# Mutating an antibody Fv against a nucleotidyltransferase domain-containing protein

The target was a nucleotidyltransferase domain-containing protein from the Bacteroidota/Chlorobiota group.

Target sequence: MYGLKSLEMKQIISVLEDFLEVEEAVIFGSRAMGNYRRSSDVDIALKGRLVNGEVTARVGAALNGLPGKPFRFDVVCYSELDNPVLIEHIGRVGQVLYRKRFAGFRLDPDSDYIR

Starting Fv, numbered sequentially along each chain: VH: QVQLVQSGAEVKKPGSSVKVSCKASGYTISYSFLHWVRQAPGQGLEWIGWIYASVGLTEYNEKFKGKATITADESTNTAYMELSSLRSEDTAVYYCARLYTSYGEDYWGQGTLVTVSS VL: DIQMTQSPSTLSASVGDRVTITCRSSQSLSGKYSSNNLEWYQQKPGKAPKLLIYKTSSLQSGVPARFSGSGSGTEFTLTISSLQPDDFATYYCFQDGYGPGTFGQGTKVEVK

Folding the sequences together gives this model.
Amino acid sequence: MYGLKSLEMKQIISVLEDFLEVEEAVIFGSRAMGNYRRSSDVDIALKGRLVNGEVTARVGAALNGLPGKPFRFDVVCYSELDNPVLIEHIGRVGQVLYRKRFAGFRLDPDSDYIR
Amino acid sequence: QVQLVQSGAEVKKPGSSVKVSCKASGYTISYSFLHWVRQAPGQGLEWIGWIYASVGLTEYNEKFKGKATITADESTNTAYMELSSLRSEDTAVYYCARLYTSYGEDYWGQGTLVTVSS
Amino acid sequence: DIQMTQSPSTLSASVGDRVTITCRSSQSLSGKYSSNNLEWYQQKPGKAPKLLIYKTSSLQSGVPARFSGSGSGTEFTLTISSLQPDDFATYYCFQDGYGPGTFGQGTKVEVK
Repeated sequence: MYGLKSLEMKQIISVLEDFLEVEEAVIFGSRAMGNYRRSSDVDIALKGRLVNGEVTARVGAALNGLPGKPFRFDVVCYSELDNPVLIEHIGRVGQVLYRKRFAGFRLDPDSDYIR
Repeated sequence: QVQLVQSGAEVKKPGSSVKVSCKASGYTISYSFLHWVRQAPGQGLEWIGWIYASVGLTEYNEKFKGKATITADESTNTAYMELSSLRSEDTAVYYCARLYTSYGEDYWGQGTLVTVSS
Repeated sequence: DIQMTQSPSTLSASVGDRVTITCRSSQSLSGKYSSNNLEWYQQKPGKAPKLLIYKTSSLQSGVPARFSGSGSGTEFTLTISSLQPDDFATYYCFQDGYGPGTFGQGTKVEVK
């Protein structure tokens, strides 16, 4: 899926899970559109009430620190985007890769959304 | 409260198949790795595979490729594992599990005993 | 695929003993950003396993401080600094960061 191997997907999700600020991660760009190459960037938009430039930079560093990849991650903070073309693109082609889970709490959008 | 509740014990003949269910409550299986693990009587744990349902990805232990099929139904929040061409050595307890997350807790189903005898 | 070999297979010990269990992988699990992949599980008869240690050395919430994990490369250890009655169980190492998941064969810790 998205031209990513199962191990690569496991590693990406595991990194995202380590950042509790991240409520949702959306893959976009060529990987979401299906017109990627093996070396194409992996474009990820982060969503969350507590996601900012600092959190986004830390997530990007962690993802780009994963070894043995022929590609790089381009990670953006969705709420801080001011480019309307990019916002429209993410809204149109973006696909949810990861959504945060909260056991026992109704404040988690996942819990409320499942209804 | 997170729970994984598995279907009941099964007794099967060699050559048949079995499908074990694992219903999750207290979280959504769509965005988590759900693992299947077996344990034959008196033996250790043996990893079968995982599913990440929202992306439709699976990974299998090479030993179980062509033997096990892991699926999920997101609308019922339920994962399934089907074993084909059952043999007596497939007699085991089968667990579904959500393993380590940053939320700090692993969750295991209660186990499903599958007995294969002629 | 990666093979995980535990030693010993069975260990007899008394309450208060220091217990060390070794897990060896067929390929290095260590790298600049990959040392996080090894877990230790505890299992008691008739029960599902329970996570003790993740990322080689991090204690799971609620796990007593007498448990510790260490290691890198191909060799990892679980140590119980002073064995308690609740610690008689079977222990498994596990990895899934380097391909398909793999458990060690287990180490049974039993009363001497």

Every structure and every effect on binding described here came from computation, not from experiment.

## Heavy-chain Y31R

With heavy-chain Y31R, the Fv was predicted to bind far worse than the starting design. Tyr31, in CDR-H1, had lain against the target's strand from Val96 to Arg99, and the mutant had no reliable binding pose. Arginine probably lacked the broad ring needed to cover this strand, and its charge may have clashed with target Arg99.

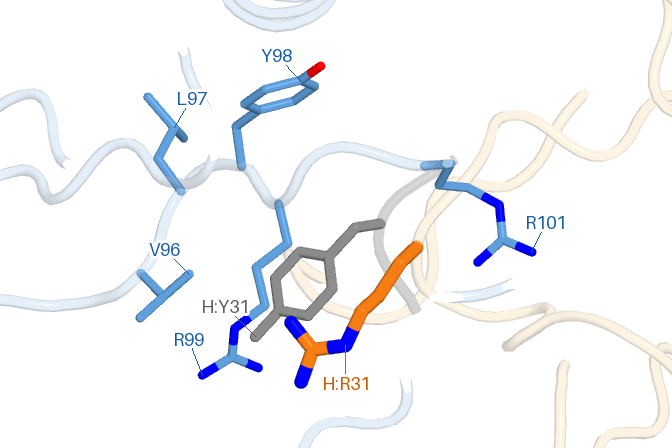
Heavy-chain Y31R near target Val96 to Arg99 and Arg101, with the old side chain gray, the new one orange and target residues blue. The close-ups each come from a single predicted structure, whose polar contacts are dashed; the discussion ignores those that don't recur across predictions.

## Light-chain G31I

Next to the starting design, the light-chain G31I mutant bound better in the model and became the working design. Gly31, in CDR-L1, had made no lasting contact, and isoleucine only grazed target Gln11. However, the pose shifted, and heavy-chain Glu105 gained a salt bridge to target Arg101. The benefit may have come from that repositioning more than from isoleucine's own contact.

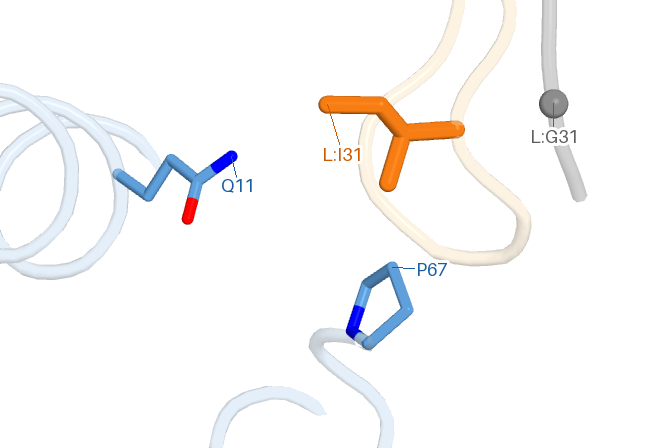
Light-chain G31I near target Gln11 and Pro67, with the old binder laid onto the new pose.

## Heavy-chain Y103R

Heavy-chain Y103R was expected to weaken binding and was set aside. Tyr103, in CDR-H3, had rested on target Leu20. Arginine kept that contact and reached target Lys100, but this brought two positive charges together, a likely penalty. Elsewhere, heavy-chain Tyr100 gained contact with target Glu17, while heavy-chain Val55 lost target Met9.

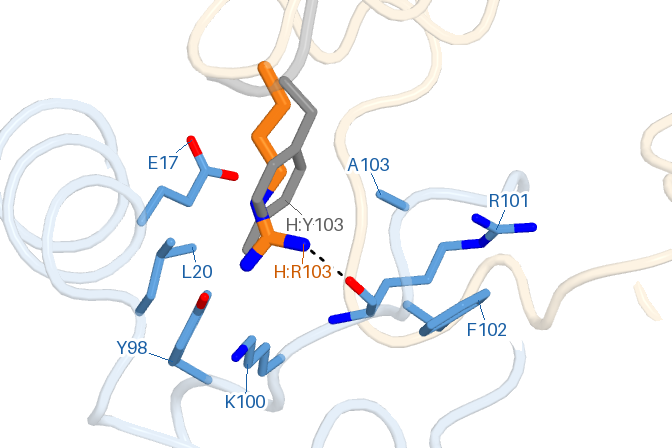
Heavy-chain Y103R among target residues including Glu17, Leu20, Lys100 and Arg101.

## Heavy-chain Y100N with light-chain N37Y and Y98V

When heavy-chain Y100N and light-chain N37Y and Y98V were made together, predicted binding improved, and all three entered the working design. In CDR-H3, Tyr100 had only brushed target Glu17, whereas asparagine, whose amide suits a carboxylate, hydrogen-bonded to it.

The light-chain contacts stayed faint. Position 37 went from skimming target Ser14 to skimming Asp18, and position 98 hardly touched target Leu7 before or after. Heavy-chain Tyr52 also picked up target Met9. The hydrogen bond was a plausible contributor, but no mutation was tested alone, so none could take the credit.

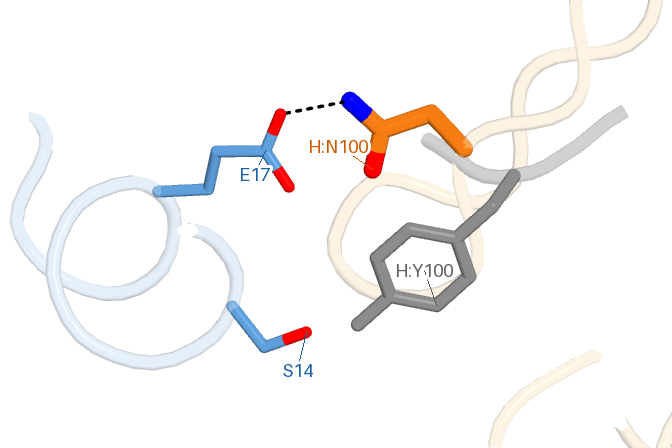
Heavy-chain Y100N beside target Ser14 and Glu17.

## Heavy-chain V55K

Compared with the working design, the heavy-chain V55K mutant was predicted to bind worse and was dropped. Val55, in CDR-H2, had nestled against target Met1, Tyr2 and Met9. Lysine stayed on Tyr2 and hydrogen-bonded to it and to the target's Val96 backbone, but gave up both methionines.

The pose moved too. On the heavy chain, Ser102 switched its hydrogen bond from target Glu17 to Asp18, Tyr52 lost target Met9, and Glu105 no longer packed against target Arg101. The new hydrogen bonds apparently could not repay the lost nonpolar packing.

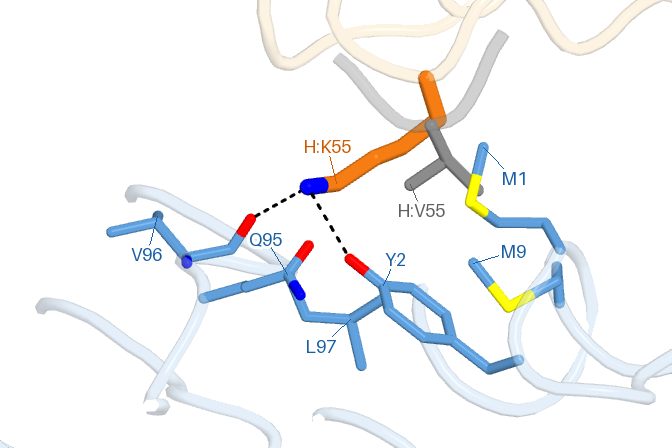
Heavy-chain V55K with target Met1, Tyr2, Met9 and Gln95 to Leu97.

## Heavy-chain Y107H

Heavy-chain Y107H was expected to leave binding about as it was, so the working design kept tyrosine. Neither residue at this CDR-H3 position touched the target consistently. Light-chain Asp96 gained packing against target Lys10, while heavy-chain Tyr52, Asn100 and Glu105 each lost a contact, with little net effect.

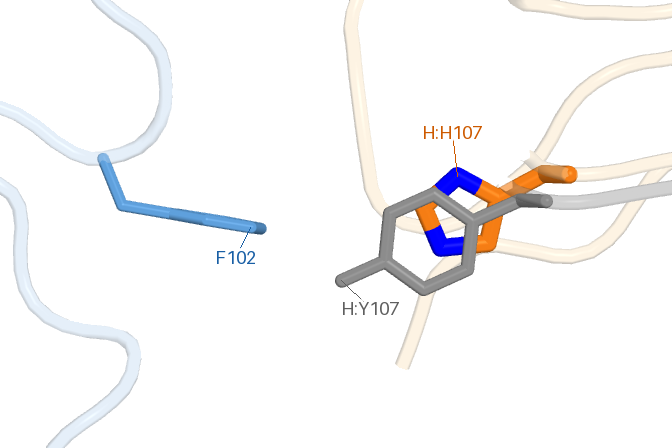
Heavy-chain Y107H near target Phe102.

## Heavy-chain Y52D

Once heavy-chain Y52D was made, modelled binding was far worse, and the mutation was discarded. Tyr52, in CDR-H2, had linked two parts of the target, pressing on Met9 and Ile13 in a helix while hydrogen-bonding to the backbone of Leu97 in the strand. No dependable pose emerged with aspartate, which was probably too short to span the gap and too polar for those greasy neighbours.

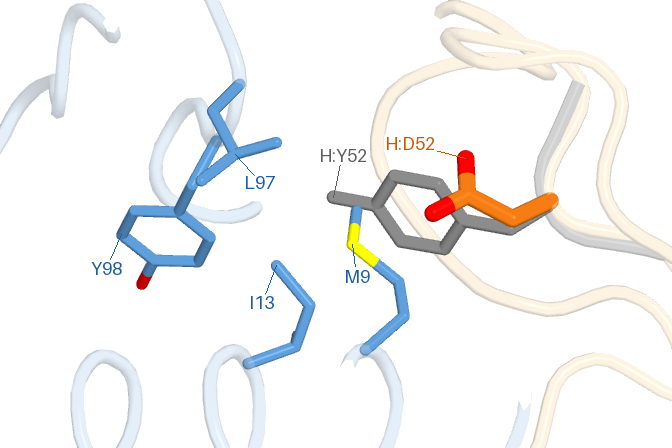
Heavy-chain Y52D laid onto the earlier pose, with target Met9, Ile13, Leu97 and Tyr98.

## Heavy-chain E105Y

Next to the working design, the heavy-chain E105Y mutant bound far worse in the prediction and was not kept. Glu105, in CDR-H3, had lain against target Arg101 and formed a salt bridge with it. The mutant could not be placed on the target with confidence. Tyrosine removed the complementary charge and added bulk, and either could have been responsible.

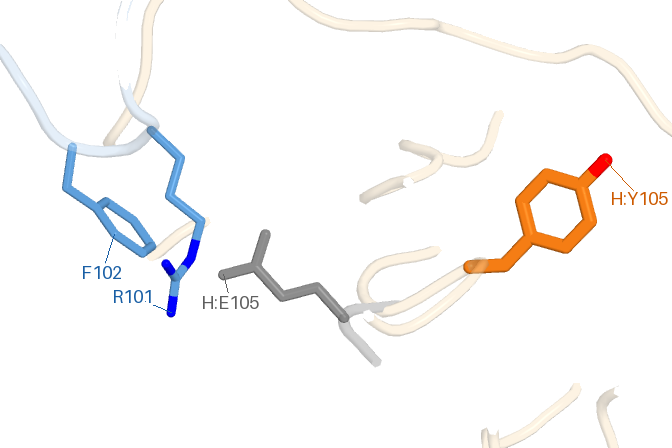
Heavy-chain E105Y laid onto the earlier pose, with target Arg101 and Phe102.

## Heavy-chain F33P

Heavy-chain F33P was expected to weaken binding greatly and was rejected. Phe33, in CDR-H1, had covered target Lys10 and Ile13, and proline left the complex without a trustworthy pose. Although nonpolar, proline likely could not fill the same space, and it may also have distorted the loop.

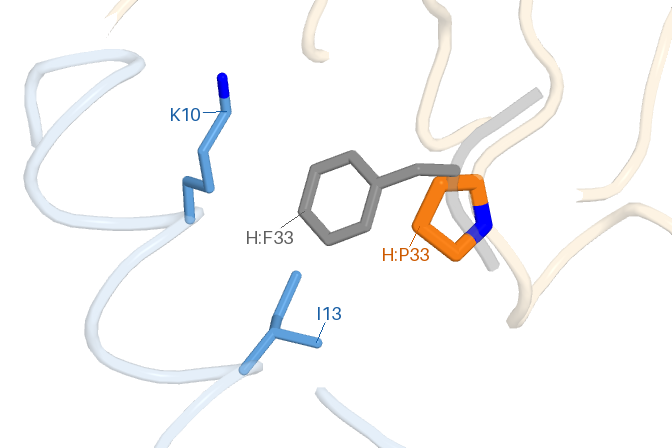
Heavy-chain F33P facing target Lys10 and Ile13.

## Heavy-chain F33E

With heavy-chain F33E, the Fv was predicted to bind far worse, so phenylalanine stayed. Glutamate might in principle have paired with target Lys10, yet no convincing pose was found. This suggested that the site needed a nonpolar surface against target Ile13 and the hydrocarbon stem of Lys10 more than an opposite charge.

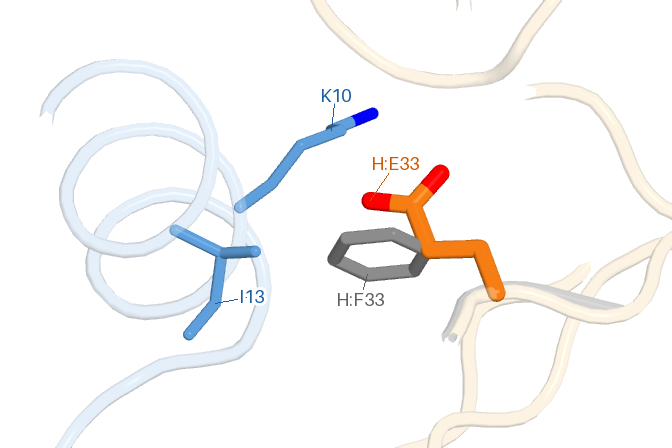
Heavy-chain F33E laid onto the earlier pose, with target Lys10 and Ile13.

## Light-chain S34L

Against the working design, the light-chain S34L mutant was computed to bind far better, and it took over that role. Ser34, in CDR-L1, had no stable contact, whereas leucine reached target Lys10 and Gln11. Both have methylene groups beneath their polar tips, which probably gave leucine a good surface to cover.

Light-chain Ile31 also settled on target Leu7, heavy-chain Ser54 hydrogen-bonded to the target's Val96 backbone, and heavy-chain Val55 exchanged target Met1 for Leu97. The gain came despite losing heavy-chain Thr58's backbone hydrogen bond to target Ser6 and light-chain Lys55's salt bridge to target Asp18.

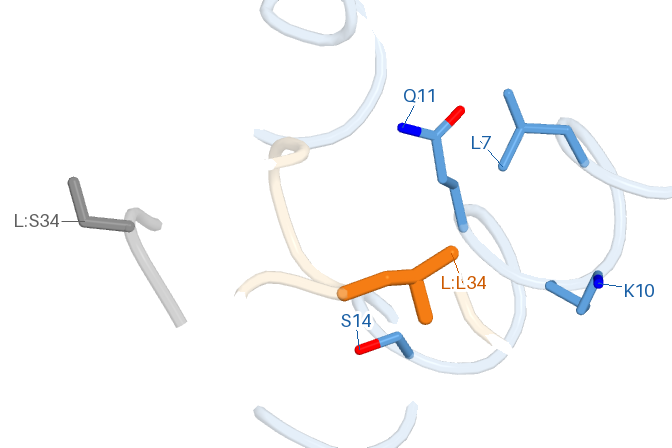
Light-chain S34L with target Leu7, Lys10, Gln11 and Ser14, the old binder laid onto the new pose.

## Heavy-chain F33R and T58A with light-chain L34G

Combining heavy-chain F33R and T58A with light-chain L34G was expected to weaken binding severely, and none was retained. Phe33 had by then been touching target Met9, Lys10 and Ile13, Leu34 had covered target Lys10 and Gln11, and Thr58 had only skimmed target Ser6. The mutant had no credible pose. Removing two nonpolar contacts and placing a positive charge near target Lys10 were likely causes, though the three effects could not be separated.

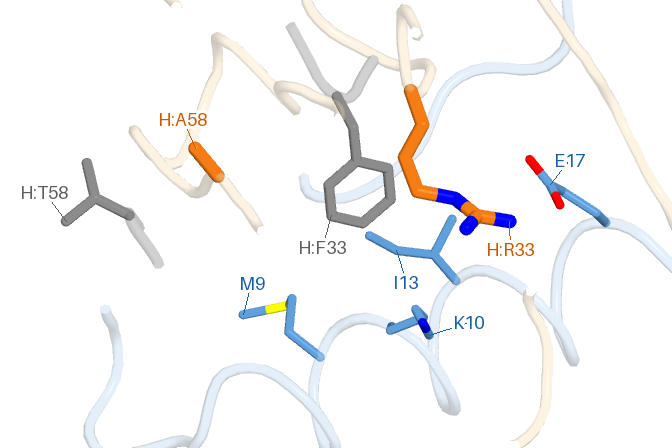
Heavy-chain F33R and T58A with target Met9, Lys10, Ile13 and Glu17.

## Heavy-chain F33Y

When heavy-chain F33Y was made, predicted binding was far worse, and the working design stood. Of phenylalanine's three target partners, tyrosine kept Lys10 and lost Met9 and Ile13. Heavy-chain Tyr52 lost target Ile13 as well, although heavy-chain Val55 regained target Met1. Tyrosine adds only a hydroxyl, so the site appeared to demand a closely fitting, wholly nonpolar side chain, in keeping with the other substitutions here.

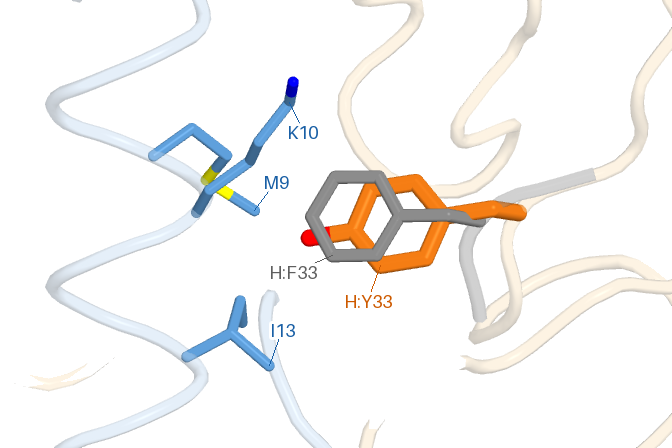
Heavy-chain F33Y against target Met9, Lys10 and Ile13.

## Light-chain D96L

Relative to the working design, the light-chain D96L mutant bound far worse in the model and was left out. Asp96, in CDR-L3, had held target Lys10 through a salt bridge and a backbone hydrogen bond. Leucine merely leaned against it, and the pose shifted.

On the heavy chain, Phe33 and Tyr52 lost target Met9 and Trp50 lost target Lys10, while Val55, Thr58 and Ser102 gained contacts with target Met1, Ser6 and Glu17, respectively. Pairing the lysine's charge seemed to help hold the surrounding packing in place.

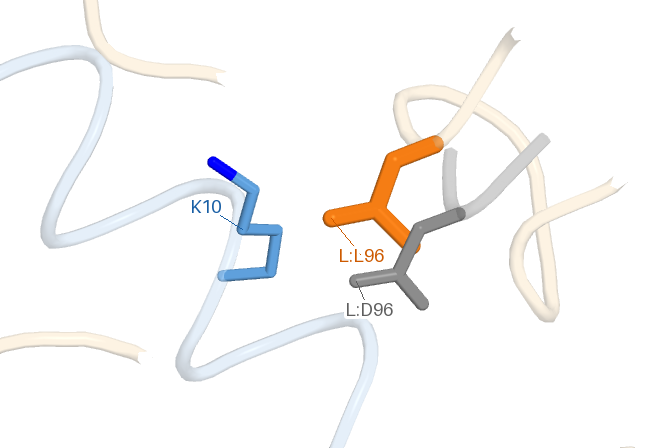
Light-chain D96L beside target Lys10.

## The final design

The best design overall carried heavy-chain Y100N and light-chain G31I, S34L, N37Y and Y98V. It was predicted to bind far better than the starting Fv, with a confidently modelled interface.

Final sequences: VH: QVQLVQSGAEVKKPGSSVKVSCKASGYTISYSFLHWVRQAPGQGLEWIGWIYASVGLTEYNEKFKGKATITADESTNTAYMELSSLRSEDTAVYYCARLNTSYGEDYWGQGTLVTVSS VL: DIQMTQSPSTLSASVGDRVTITCRSSQSLSIKYLSNYLEWYQQKPGKAPKLLIYKTSSLQSGVPARFSGSGSGTEFTLTISSLQPDDFATYYCFQDGVGPGTFGQGTKVEVK

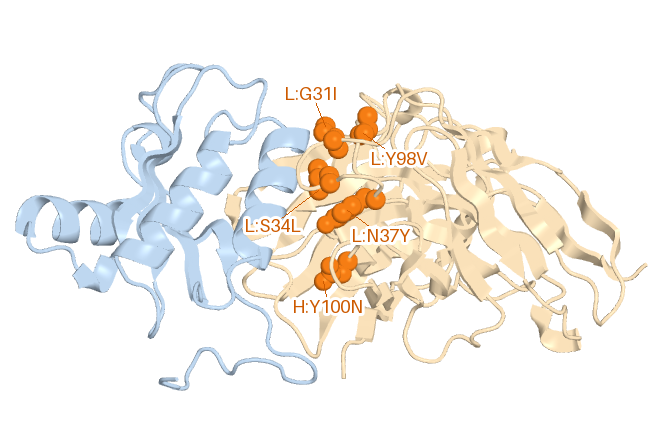
The final complex, with the target pale blue, the binder pale orange and side chains that differ from the start as orange spheres.

## What this target wanted from a binder

The predictions favored a close grip on the target helix around Met9, Lys10 and Ile13. This called for phenylalanine at heavy-chain 33, tyrosine at heavy-chain 52 and a nonpolar residue such as valine at heavy-chain 55. Target Lys10 was best met in two ways, with packing from light-chain Leu34 and an opposite charge from light-chain Asp96.

Beyond that core, they favored heavy-chain Tyr31 on the target's strand, acidic heavy-chain Glu105 opposite target Arg101, and light-chain Ile31 near target Leu7. Heavy-chain 107 tolerated histidine.

The predictions argued against arginine at heavy-chain 31 or 103, near the target's basic Arg99 to Arg101 stretch, and against charged residues at heavy-chain 52 or 55. They also disfavored giving up either acid, heavy-chain Glu105 or light-chain Asp96, and every replacement tried for heavy-chain Phe33, even tyrosine.